User: The target is a PepSY domain-containing protein from unclassified Candidatus Bathyarchaeota, possibly a single domain of it: MTQKSLADSVERERSQAEAGAREFIKQKHSRVERIFLRTVYRERNTWVLHGEVQFKRAYFFGAERSFRLQINPETGEVASYEEHAVSRRNEVK

The starting binder is an antibody Fv: VH: EVQLVESGGGLVQPGGSLRLSCATSGYTPSIYSMHWVRQAPGKGLEWVASIQPEYDVPNYNQRFKGRFTISLDKSKRTAYLQMNSLRAEDTAVYYCASVTKGGLYYWGQGTLVTVSS VL: DIQMTQSPSSLSASVGDRVTITCRASQSIRGFLRRQVHWYQQKPGKAPKVLISYVSRLQSGVPSRFSGSGSGTDFTLTISSLQPEDFATYYCQHNYFFRITFGQGTKVEIK

Co-folded model of the target and the binder:
């Protein structure tokens, strides 16, 4: 496999991992407004994705959560998912 | 071994509703996802919906959008398929199946749903 | 969505024959999802049974006369020497992440 062909293959896999993560988050939550993928990389045999999800205003006040998601490329399955609240006024609490 | 047992099928008029159940019994290793797959008489397999127990994430075949809802009661190890606005073309044997080690490895024996006036 | 088309729709064969069933994807299956192709056997009145996962991985208890191969758009199930218990309908299946698509099936009958 040429160096250019290897780079295309990695980019194809990254794009698939991103698509899989977006689909998972949209199915997990009912009213997703926007998904930001901040960091996407491969670690050994999994794709790791970090990002944020924003929800439509009508259902979530202050509605943004951060997430970390891993996809197993051998199975196409979500290997792990973690989600954390993003407080608009962290230091007050 | 693991057994999946469907129930709740039967005869229903068009426009009606049914809820199917899929109970898991026996030794149950970790199950990644539970699926509903249907088969109309003399026809092939058609995927309906799935749910991922760990994250409670449902997935649907777009053909059934808004009419069918999958859910899970983890304490009873039972998946459900709520079917509304039923039509004659929904007549089929409905199987539940689970993924544990690649592909749909465990299958129930199916429950027949007949939609007819 | 990727459609899976099987050929032939049915076939007649004798015990001992080599049988090949083809599953063609409507577009090339690429990236890490390229191995998300599985094969099932179904006998009349029974639930399907998985034979091969991930294109070529034989499931436990499945006889070695069954094999799978393929990539891109073309995937095959081969039975090297057909036995009486192999007369059944066979399905291929592809997963695009959480969505599943089955082929329409191939009925293998005794000649």
């Amino acid at each position: 496999m040429t160096q250019k062909s290897l780079a295309d293959s990695v980019e194809r896999e990254r794009s698939q991992a991103e698509a899989g993560a977006r689909e998972f988050i949209k199915q997990k939550h009912s009213r997703v407004e926007r998904i930001f993928l901040r960091t996407v990389y491969r670690e050994r045999n999994t794709w790791v994705l970090h990002g944020e999800v924003q929800f439509k205003r009508a259902y979530f006040f202050g509605a943004e959560r951060s997430f970390r998601l891993q996809i197993n490329p051998e199975t196409g399955e979500v290997a792990s998912y973690e989600e954390h609240a993003v407080s608009r006024r962290n230091e007050v609490k | 071994e693991v057994q999946l047992v469907e129930s709740g099928g039967g005869l229903v008029q068009p426009g009606g509703s049914l809820r199917l159940s899929c109970a898991t019994s026996g030794y149950t290793p970790s199950i990644y996802s539970m699926h509903w797959v249907r088969q109309a008489p003399g026809k092939g397999l058609e995927w309906v919906a799935s749910i991922q127990p760990e994250y409670d994430v449902p997935n649907y075949n777009q053909r059934f959008k808004g009419r069918f809802t999958i859910s899970l009661d983890k304490s009873k190890r039972t998946a459900y398929l709520q079917m509304n606005s039923l039509r004659a073309e929904d007549t089929a044997v409905y199987y539940c199946a689970s993924v544990t080690k690649g592909g749909l490895y465990y299958w129930g024996q199916g429950t027949l749903v007949t939609v007819s006036s | 969505d990727i459609q899976m088309t099987q050929s032939p729709s049915s076939l007649s064969a004798s015990v001992g024959d080599r049988v090949t069933i083809t599953c063609r994807a409507s577009q090339s299956i690429r990236g890490f999802l390229r191995r998300q192709v599985h094969w099932y056997q179904q006998k009349p009145g029974k639930a399907p049974k998985v034979l091969i996962s991930y294109v070529s991985r034989l499931q436990s208890g499945v006889p070695s006369r069954f094999s799978g191969s393929g990539s891109g758009t073309d995937f095959t199930l081969t039975i090297s020497s057909l036995q009486p218990e192999d007369f059944a309908t066979y399905y291929c299946q592809h997963n695009y992440f959480f969505r599943i698509t089955f082929g329409q099936g191939t009925k293998v009958e005794i000649k």

Where does it sit?

Reply: It covers a helical face running from Arg12 to Lys28, plus Trp47 and the strands and loop from Ile71 to Tyr81. Target residues have no prefix, while H: and L: mark the binder's heavy and light chains, each numbered sequentially. All structures and binding effects here are computed and would need experimental confirmation.

User: L:Phe97 rests against Gln16 and Gly20. What is the predicted binding consequence of L:p.Phe97Tyr?

Reply: Decline, and a large one. The mutant has no reliable modelled pose. The ring lies close to the helix at Gly20, so there may be no room for an added hydroxyl.

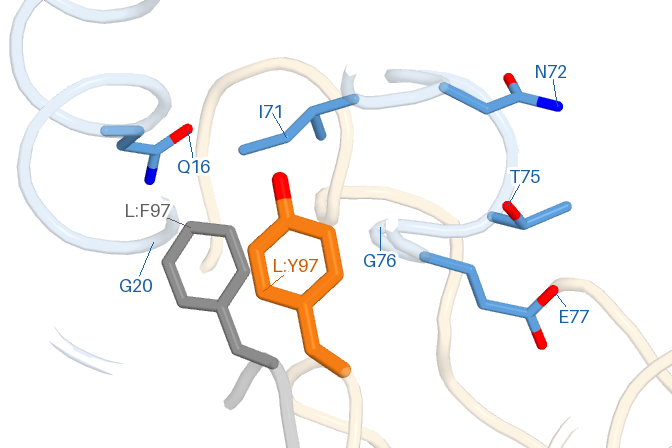
L:p.Phe97Tyr overlaid on the earlier pose, with the old side chain gray, the new one orange, and target residues including Gln16, Gly20 and Ile71 blue. These views use one predicted model apiece and draw its polar contacts as dashes; the text goes by what most predictions agree on, which may be fewer bonds.

User: L:Gly31 only grazes Arg12, Glu13 and Gln16. I'm deciding whether to order L:p.Gly31Leu. Is it expected to bind better or worse than the running best?

Reply: Worse; predicted binding drops sharply, and the binder cannot be placed with confidence. The loop may depend on glycine's small size or backbone freedom.

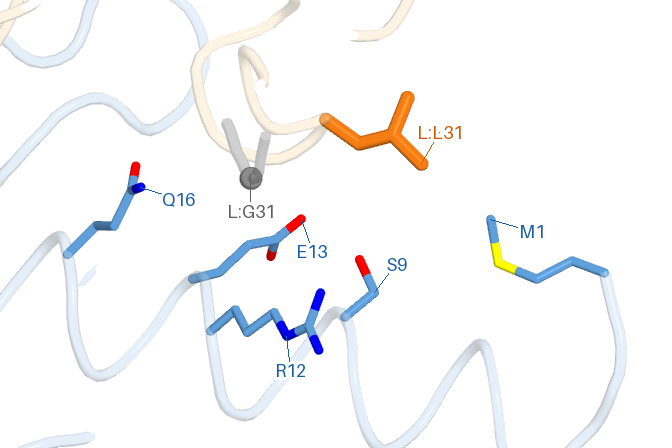
L:p.Gly31Leu beside target Arg12, Glu13 and Gln16.

User: H:Tyr55 lies against Phe24, Ser80 and Tyr81. It hydrogen-bonds to the Tyr81 backbone, and its own backbone bonds to Lys28. How's binding affected by H:p.Tyr55Arg?

Reply: Very negatively, by prediction, with no dependable pose. A flexible, charged arginine probably cannot replace a ring nestled among the target's aromatic residues.

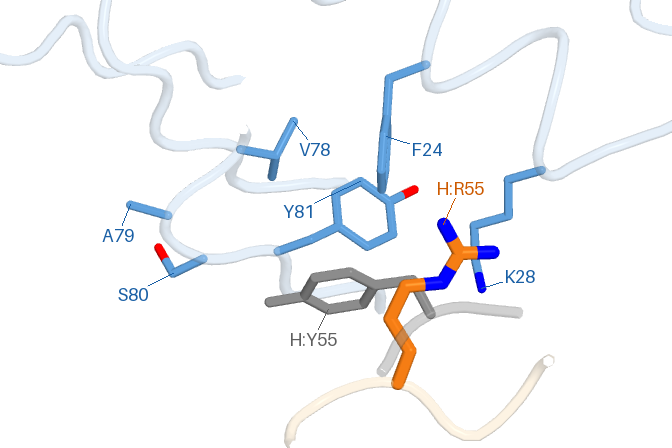
H:p.Tyr55Arg with target Phe24, Lys28, Ser80 and Tyr81.

User: H:Gln52 brushes Phe24. Does H:p.Gln52Tyr improve binding?

Reply: No, it makes predicted binding far worse. The mutant's placement is uncertain, so contacts offer no explanation, though tyrosine may be too bulky here.

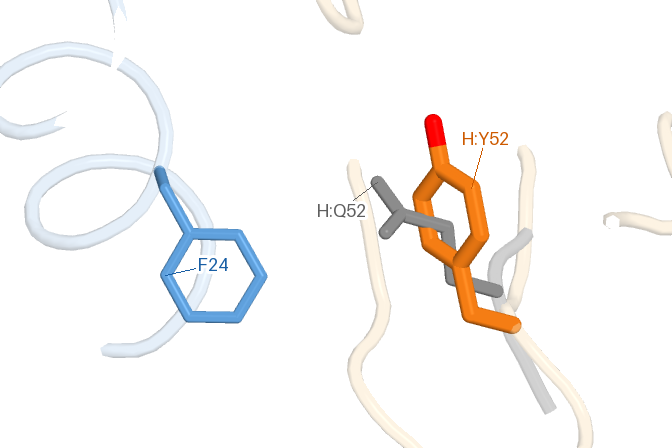
H:p.Gln52Tyr near target Phe24.

User: L:Tyr96 makes glancing contact with Ala19 and Glu23. Sum up the predicted effect of L:p.Tyr96Ile on binding.

Reply: A steep decline. Isoleucine holds no lasting contact with the target, while L:Phe32 gains one with Gly76. That hardly explains the loss; perhaps the tyrosine supports the shape of its own loop.

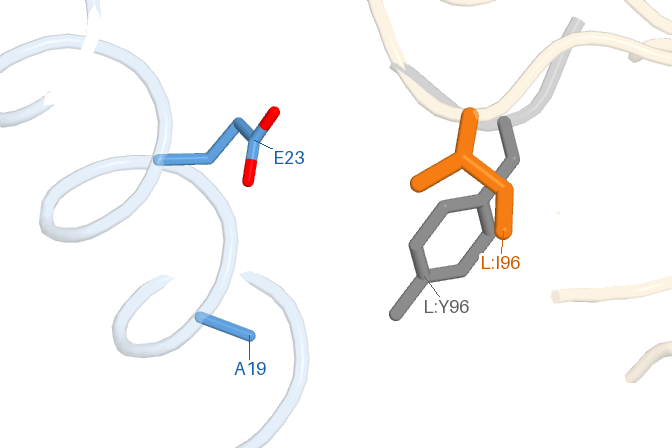
L:p.Tyr96Ile with target Ala19 and Glu23.

User: L:Leu33 leans on Gln16, and L:Arg35 just reaches Glu74. If I order L:p.Leu33Phe with L:p.Arg35Asn, should I expect better or worse binding?

Reply: Much worse, according to the prediction, and no convincing pose emerges. Extra bulk at Gln16 or the loss of a positive charge near Glu74 could be responsible, but the edits cannot be separated.

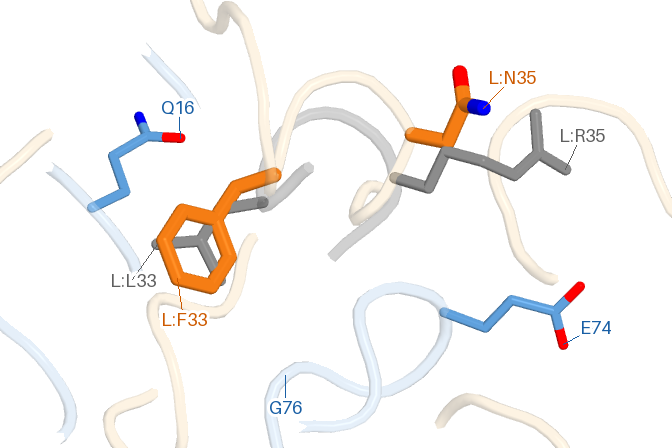
L:p.Leu33Phe and L:p.Arg35Asn with target Gln16, Glu74 and Gly76.

User: L:Phe97 contacts Gln16 and Gly20, and L:Phe98 contacts Phe24 and Val78. How's binding affected by L:p.Phe97Asn plus L:p.Phe98Tyr?

Reply: Negatively, with a large predicted loss and no trustworthy pose. A small polar asparagine plausibly leaves the helix poorly covered, although this mutant isolates neither edit.

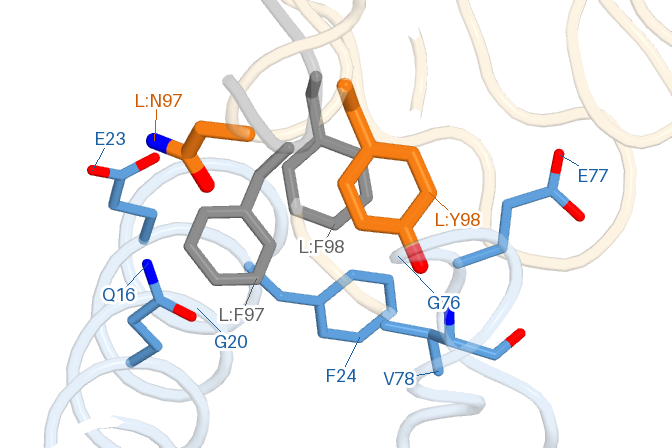
L:p.Phe97Asn and L:p.Phe98Tyr overlaid on the earlier pose, with target Gln16, Gly20, Phe24 and Val78.

User: L:Arg35 skims Glu74, and L:Phe97 covers Gln16 and Gly20. Does L:p.Arg35Lys with L:p.Phe97Pro improve binding?

Reply: No, computed binding is far worse, and the pose is unresolved. Lysine keeps the charge, whereas proline removes the aromatic ring and constrains the backbone. Proline is thus the likelier cause, but an unproven one.

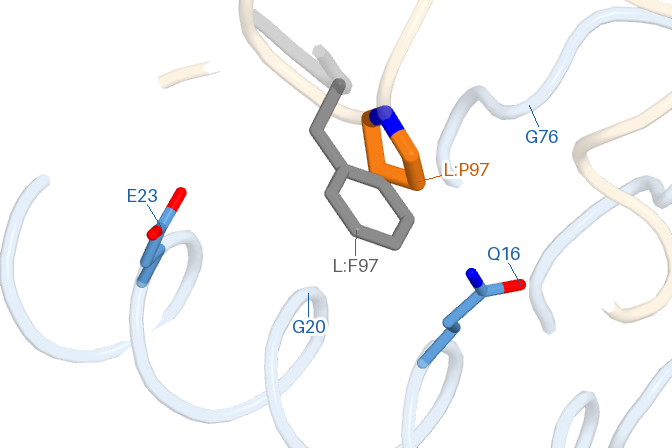
L:p.Phe97Pro with target Gln16, Gly20, Glu23 and Gly76.

User: L:Gly31 lightly touches Arg12, Glu13 and Gln16, as L:Tyr96 does Ala19 and Glu23. Give me a verdict on L:p.Gly31Arg with L:p.Tyr96Asp.

Reply: Decline, predicted to be severe. The binder shifts, leaving the arginine grazing Gln16 and the aspartate grazing Gln27. H:Tyr32 comes off Glu77, and H:Tyr55 loses its Phe24 packing and its bond to Lys28. Both edited positions may help set the loop shapes that align the whole interface.

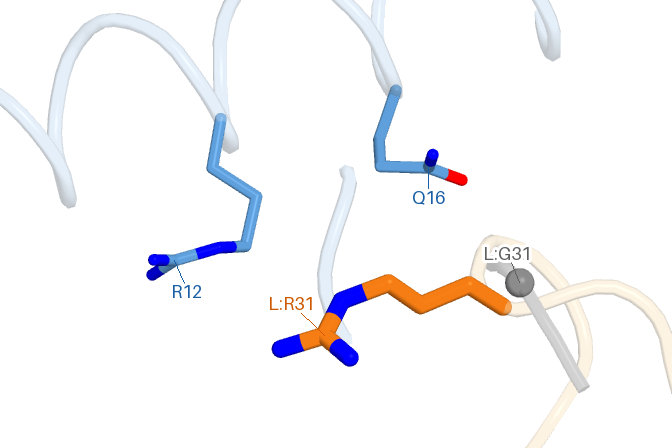
L:p.Gly31Arg near target Arg12 and Gln16, with the old binder overlaid on the new pose.

User: L:Phe32 nestles among Glu13, Gln16, Ala17, Trp47, Ile71 and Pro73, with its backbone bonded to Gln16. Before I order L:p.Phe32Met, is it better or worse than the running best?

Reply: Worse; predicted binding drops. Methionine keeps the backbone bond and most neighbours and adds Gly76, but it misses Trp47, and L:Leu33 slips off Gln16. This pocket seems to prefer an aromatic ring that reaches the tryptophan.

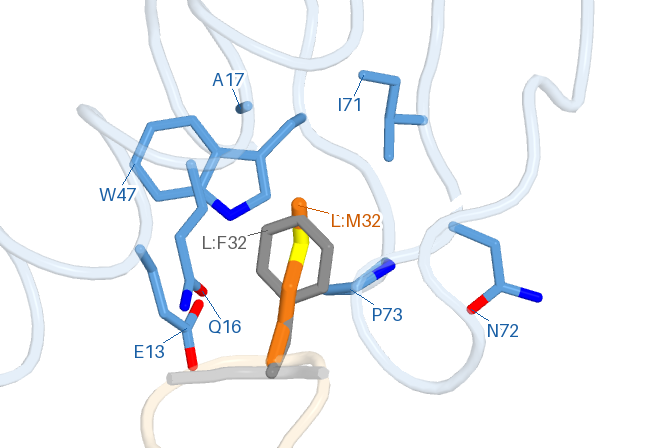
L:p.Phe32Met among target Ala17, Trp47, Ile71 and Pro73.

User: H:Glu54 has no consistent contact with the target. How's binding affected by H:p.Glu54Lys?

Reply: Positively, in the prediction, so this mutant replaces the starting design as the running best. Lysine hydrogen-bonds to the Ala79 backbone. Its amine can donate to a carbonyl, which glutamate cannot, and that probably accounts for the gain.

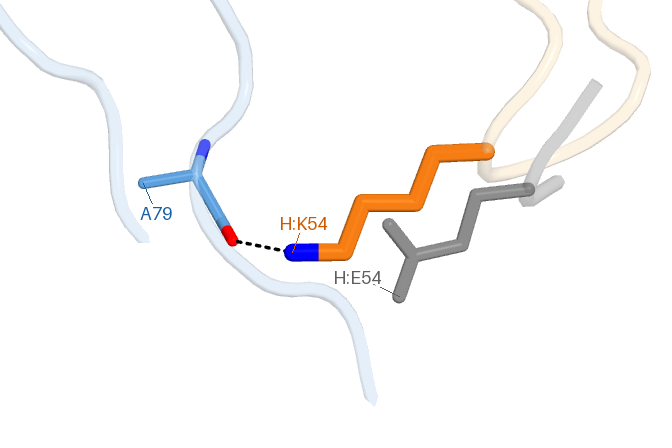
H:p.Glu54Lys beside target Ala79.

User: H:Val57 sits against Phe24, Gln27 and Lys28. Does H:p.Val57Phe improve binding?

Reply: No, it is predicted to make binding much worse. The ring keeps Phe24 and Gln27 but loses Lys28. H:Tyr55 also gives up its bond to Lys28, while gaining contact with Val78 and bonds to the Ala79 and Ser80 backbones. The larger residue may push the loop into a poorer fit despite those additions.

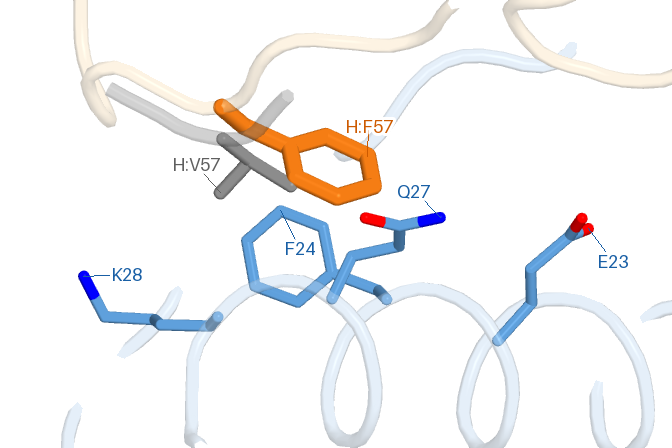
H:p.Val57Phe with target Phe24, Gln27 and Lys28.

User: In the running best, L:Phe98 now lies against Glu77. What is the predicted consequence of L:p.Phe98Tyr alone?

Reply: Improvement. The edit is carried forward. Tyrosine keeps the Glu77 contact and adds a hydrogen bond to the Val78 backbone, the likely source of the gain. This points to L:p.Phe97Asn as the problem in the earlier pair, although that mutant also lacks H:Lys54.

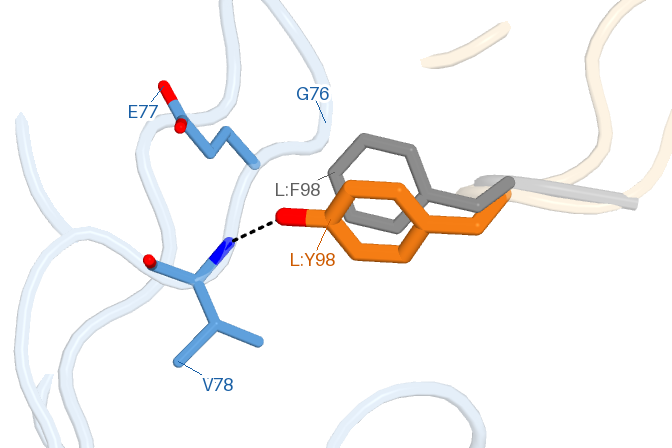
L:p.Phe98Tyr with target Gly76, Glu77 and Val78.

User: H:Tyr32 rests on Glu77, and L:Phe97 now touches Gln16, Gly20, Ile71 and Gly76. I'm considering H:p.Tyr32Lys with L:p.Phe97Thr. Better or worse than the running best?

Reply: Worse; computed binding falls a long way. Lysine only brushes Glu77 despite their opposite charges, and threonine scarcely reaches Gly20 and Gly76, though L:Phe32 picks up Gly76. Lost aromatic packing at either or both positions is the probable cause.

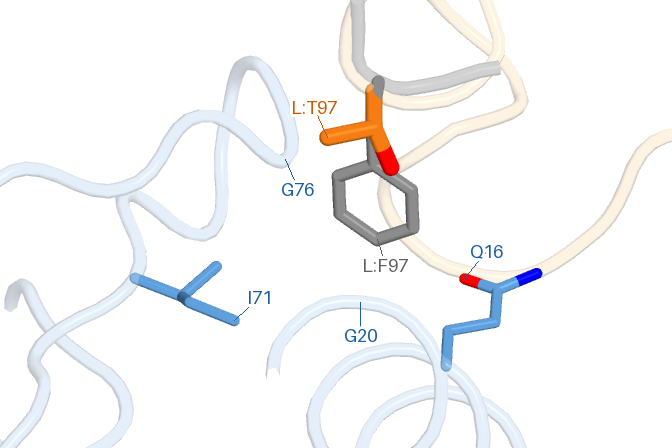
L:p.Phe97Thr with target Gln16, Gly20, Ile71 and Gly76.

User: H:Asn59 skims Glu23 and Gln27, while L:Asn95 makes no persistent target contact. How's binding affected by H:p.Asn59Tyr with L:p.Asn95Ser?

Reply: Positively, as modelled, and both edits join the running best. Tyrosine settles against Glu23 and Gln27, while serine has no stable target contact. H:Tyr32 gains Thr75, H:Gln52 trades packing against Phe24 for a bond to the Val78 backbone, and H:Tyr55 loses its bond to Lys28. Fuller coverage of the helix may explain the gain, but an indirect contribution from serine cannot be excluded.

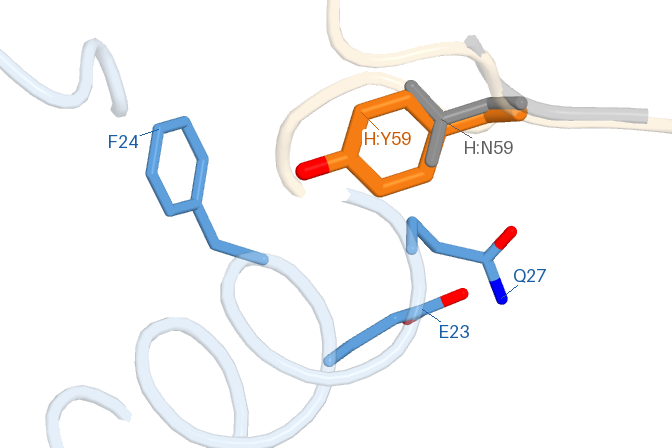
H:p.Asn59Tyr with target Glu23, Phe24 and Gln27.

User: L:Arg30 presses against the similarly charged Arg12, and its backbone bonds to Gln16. Does L:p.Arg30Ile improve binding?

Reply: No, it's predicted to be roughly neutral, so the arginine stays. Isoleucine keeps both contacts and removes the like-charge pairing, which suggests that the repulsion costs little.

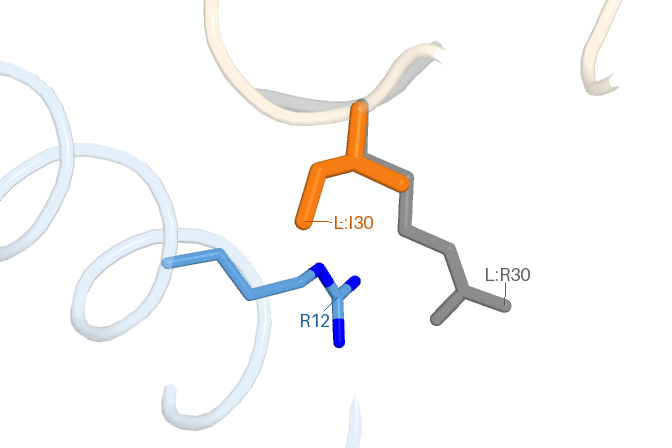
L:p.Arg30Ile beside target Arg12.

User: Which design is best overall?

Reply: The one carrying H:p.Glu54Lys, H:p.Asn59Tyr, L:p.Asn95Ser and L:p.Phe98Tyr. It is predicted to bind far better than the start, with a confidently modelled interface. Its sequence is: VH: EVQLVESGGGLVQPGGSLRLSCATSGYTPSIYSMHWVRQAPGKGLEWVASIQPKYDVPYYNQRFKGRFTISLDKSKRTAYLQMNSLRAEDTAVYYCASVTKGGLYYWGQGTLVTVSS VL: DIQMTQSPSSLSASVGDRVTITCRASQSIRGFLRRQVHWYQQKPGKAPKVLISYVSRLQSGVPSRFSGSGSGTDFTLTISSLQPEDFATYYCQHSYFYRITFGQGTKVEIK

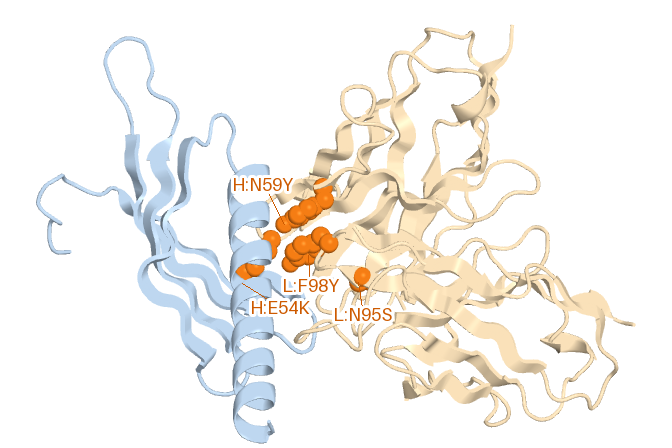
The whole final complex, with the target pale blue, the binder pale orange, and side chains that differ from the start as orange spheres.

User: What does this target want from a binder?

Reply: The predictions favor aromatic anchors: L:Phe32 in the pocket by Trp47, L:Phe97 against Gly20 and Ile71, and H:Tyr55 beside Phe24 and Tyr81. Around them, they favor hydrogen-bond donors that reach the strand backbone, namely L:Tyr98 at Val78 and H:Lys54 at Ala79. H:Tyr59 over Glu23 and Gln27 also looks useful, though it is only seen together with L:Ser95.

In the final model, L:Arg34, L:Arg57 and L:Arg99 form salt bridges with Glu13, Glu74 and Glu23 respectively, but no mutant tests their importance.

The predictions argue against replacing the anchors, even with tyrosine at L:Phe97, and against adding bulk at L:Gly31, H:Gln52 or H:Val57. They also favor keeping L:Tyr96, a reminder that a residue with little target contact is not necessarily free to change.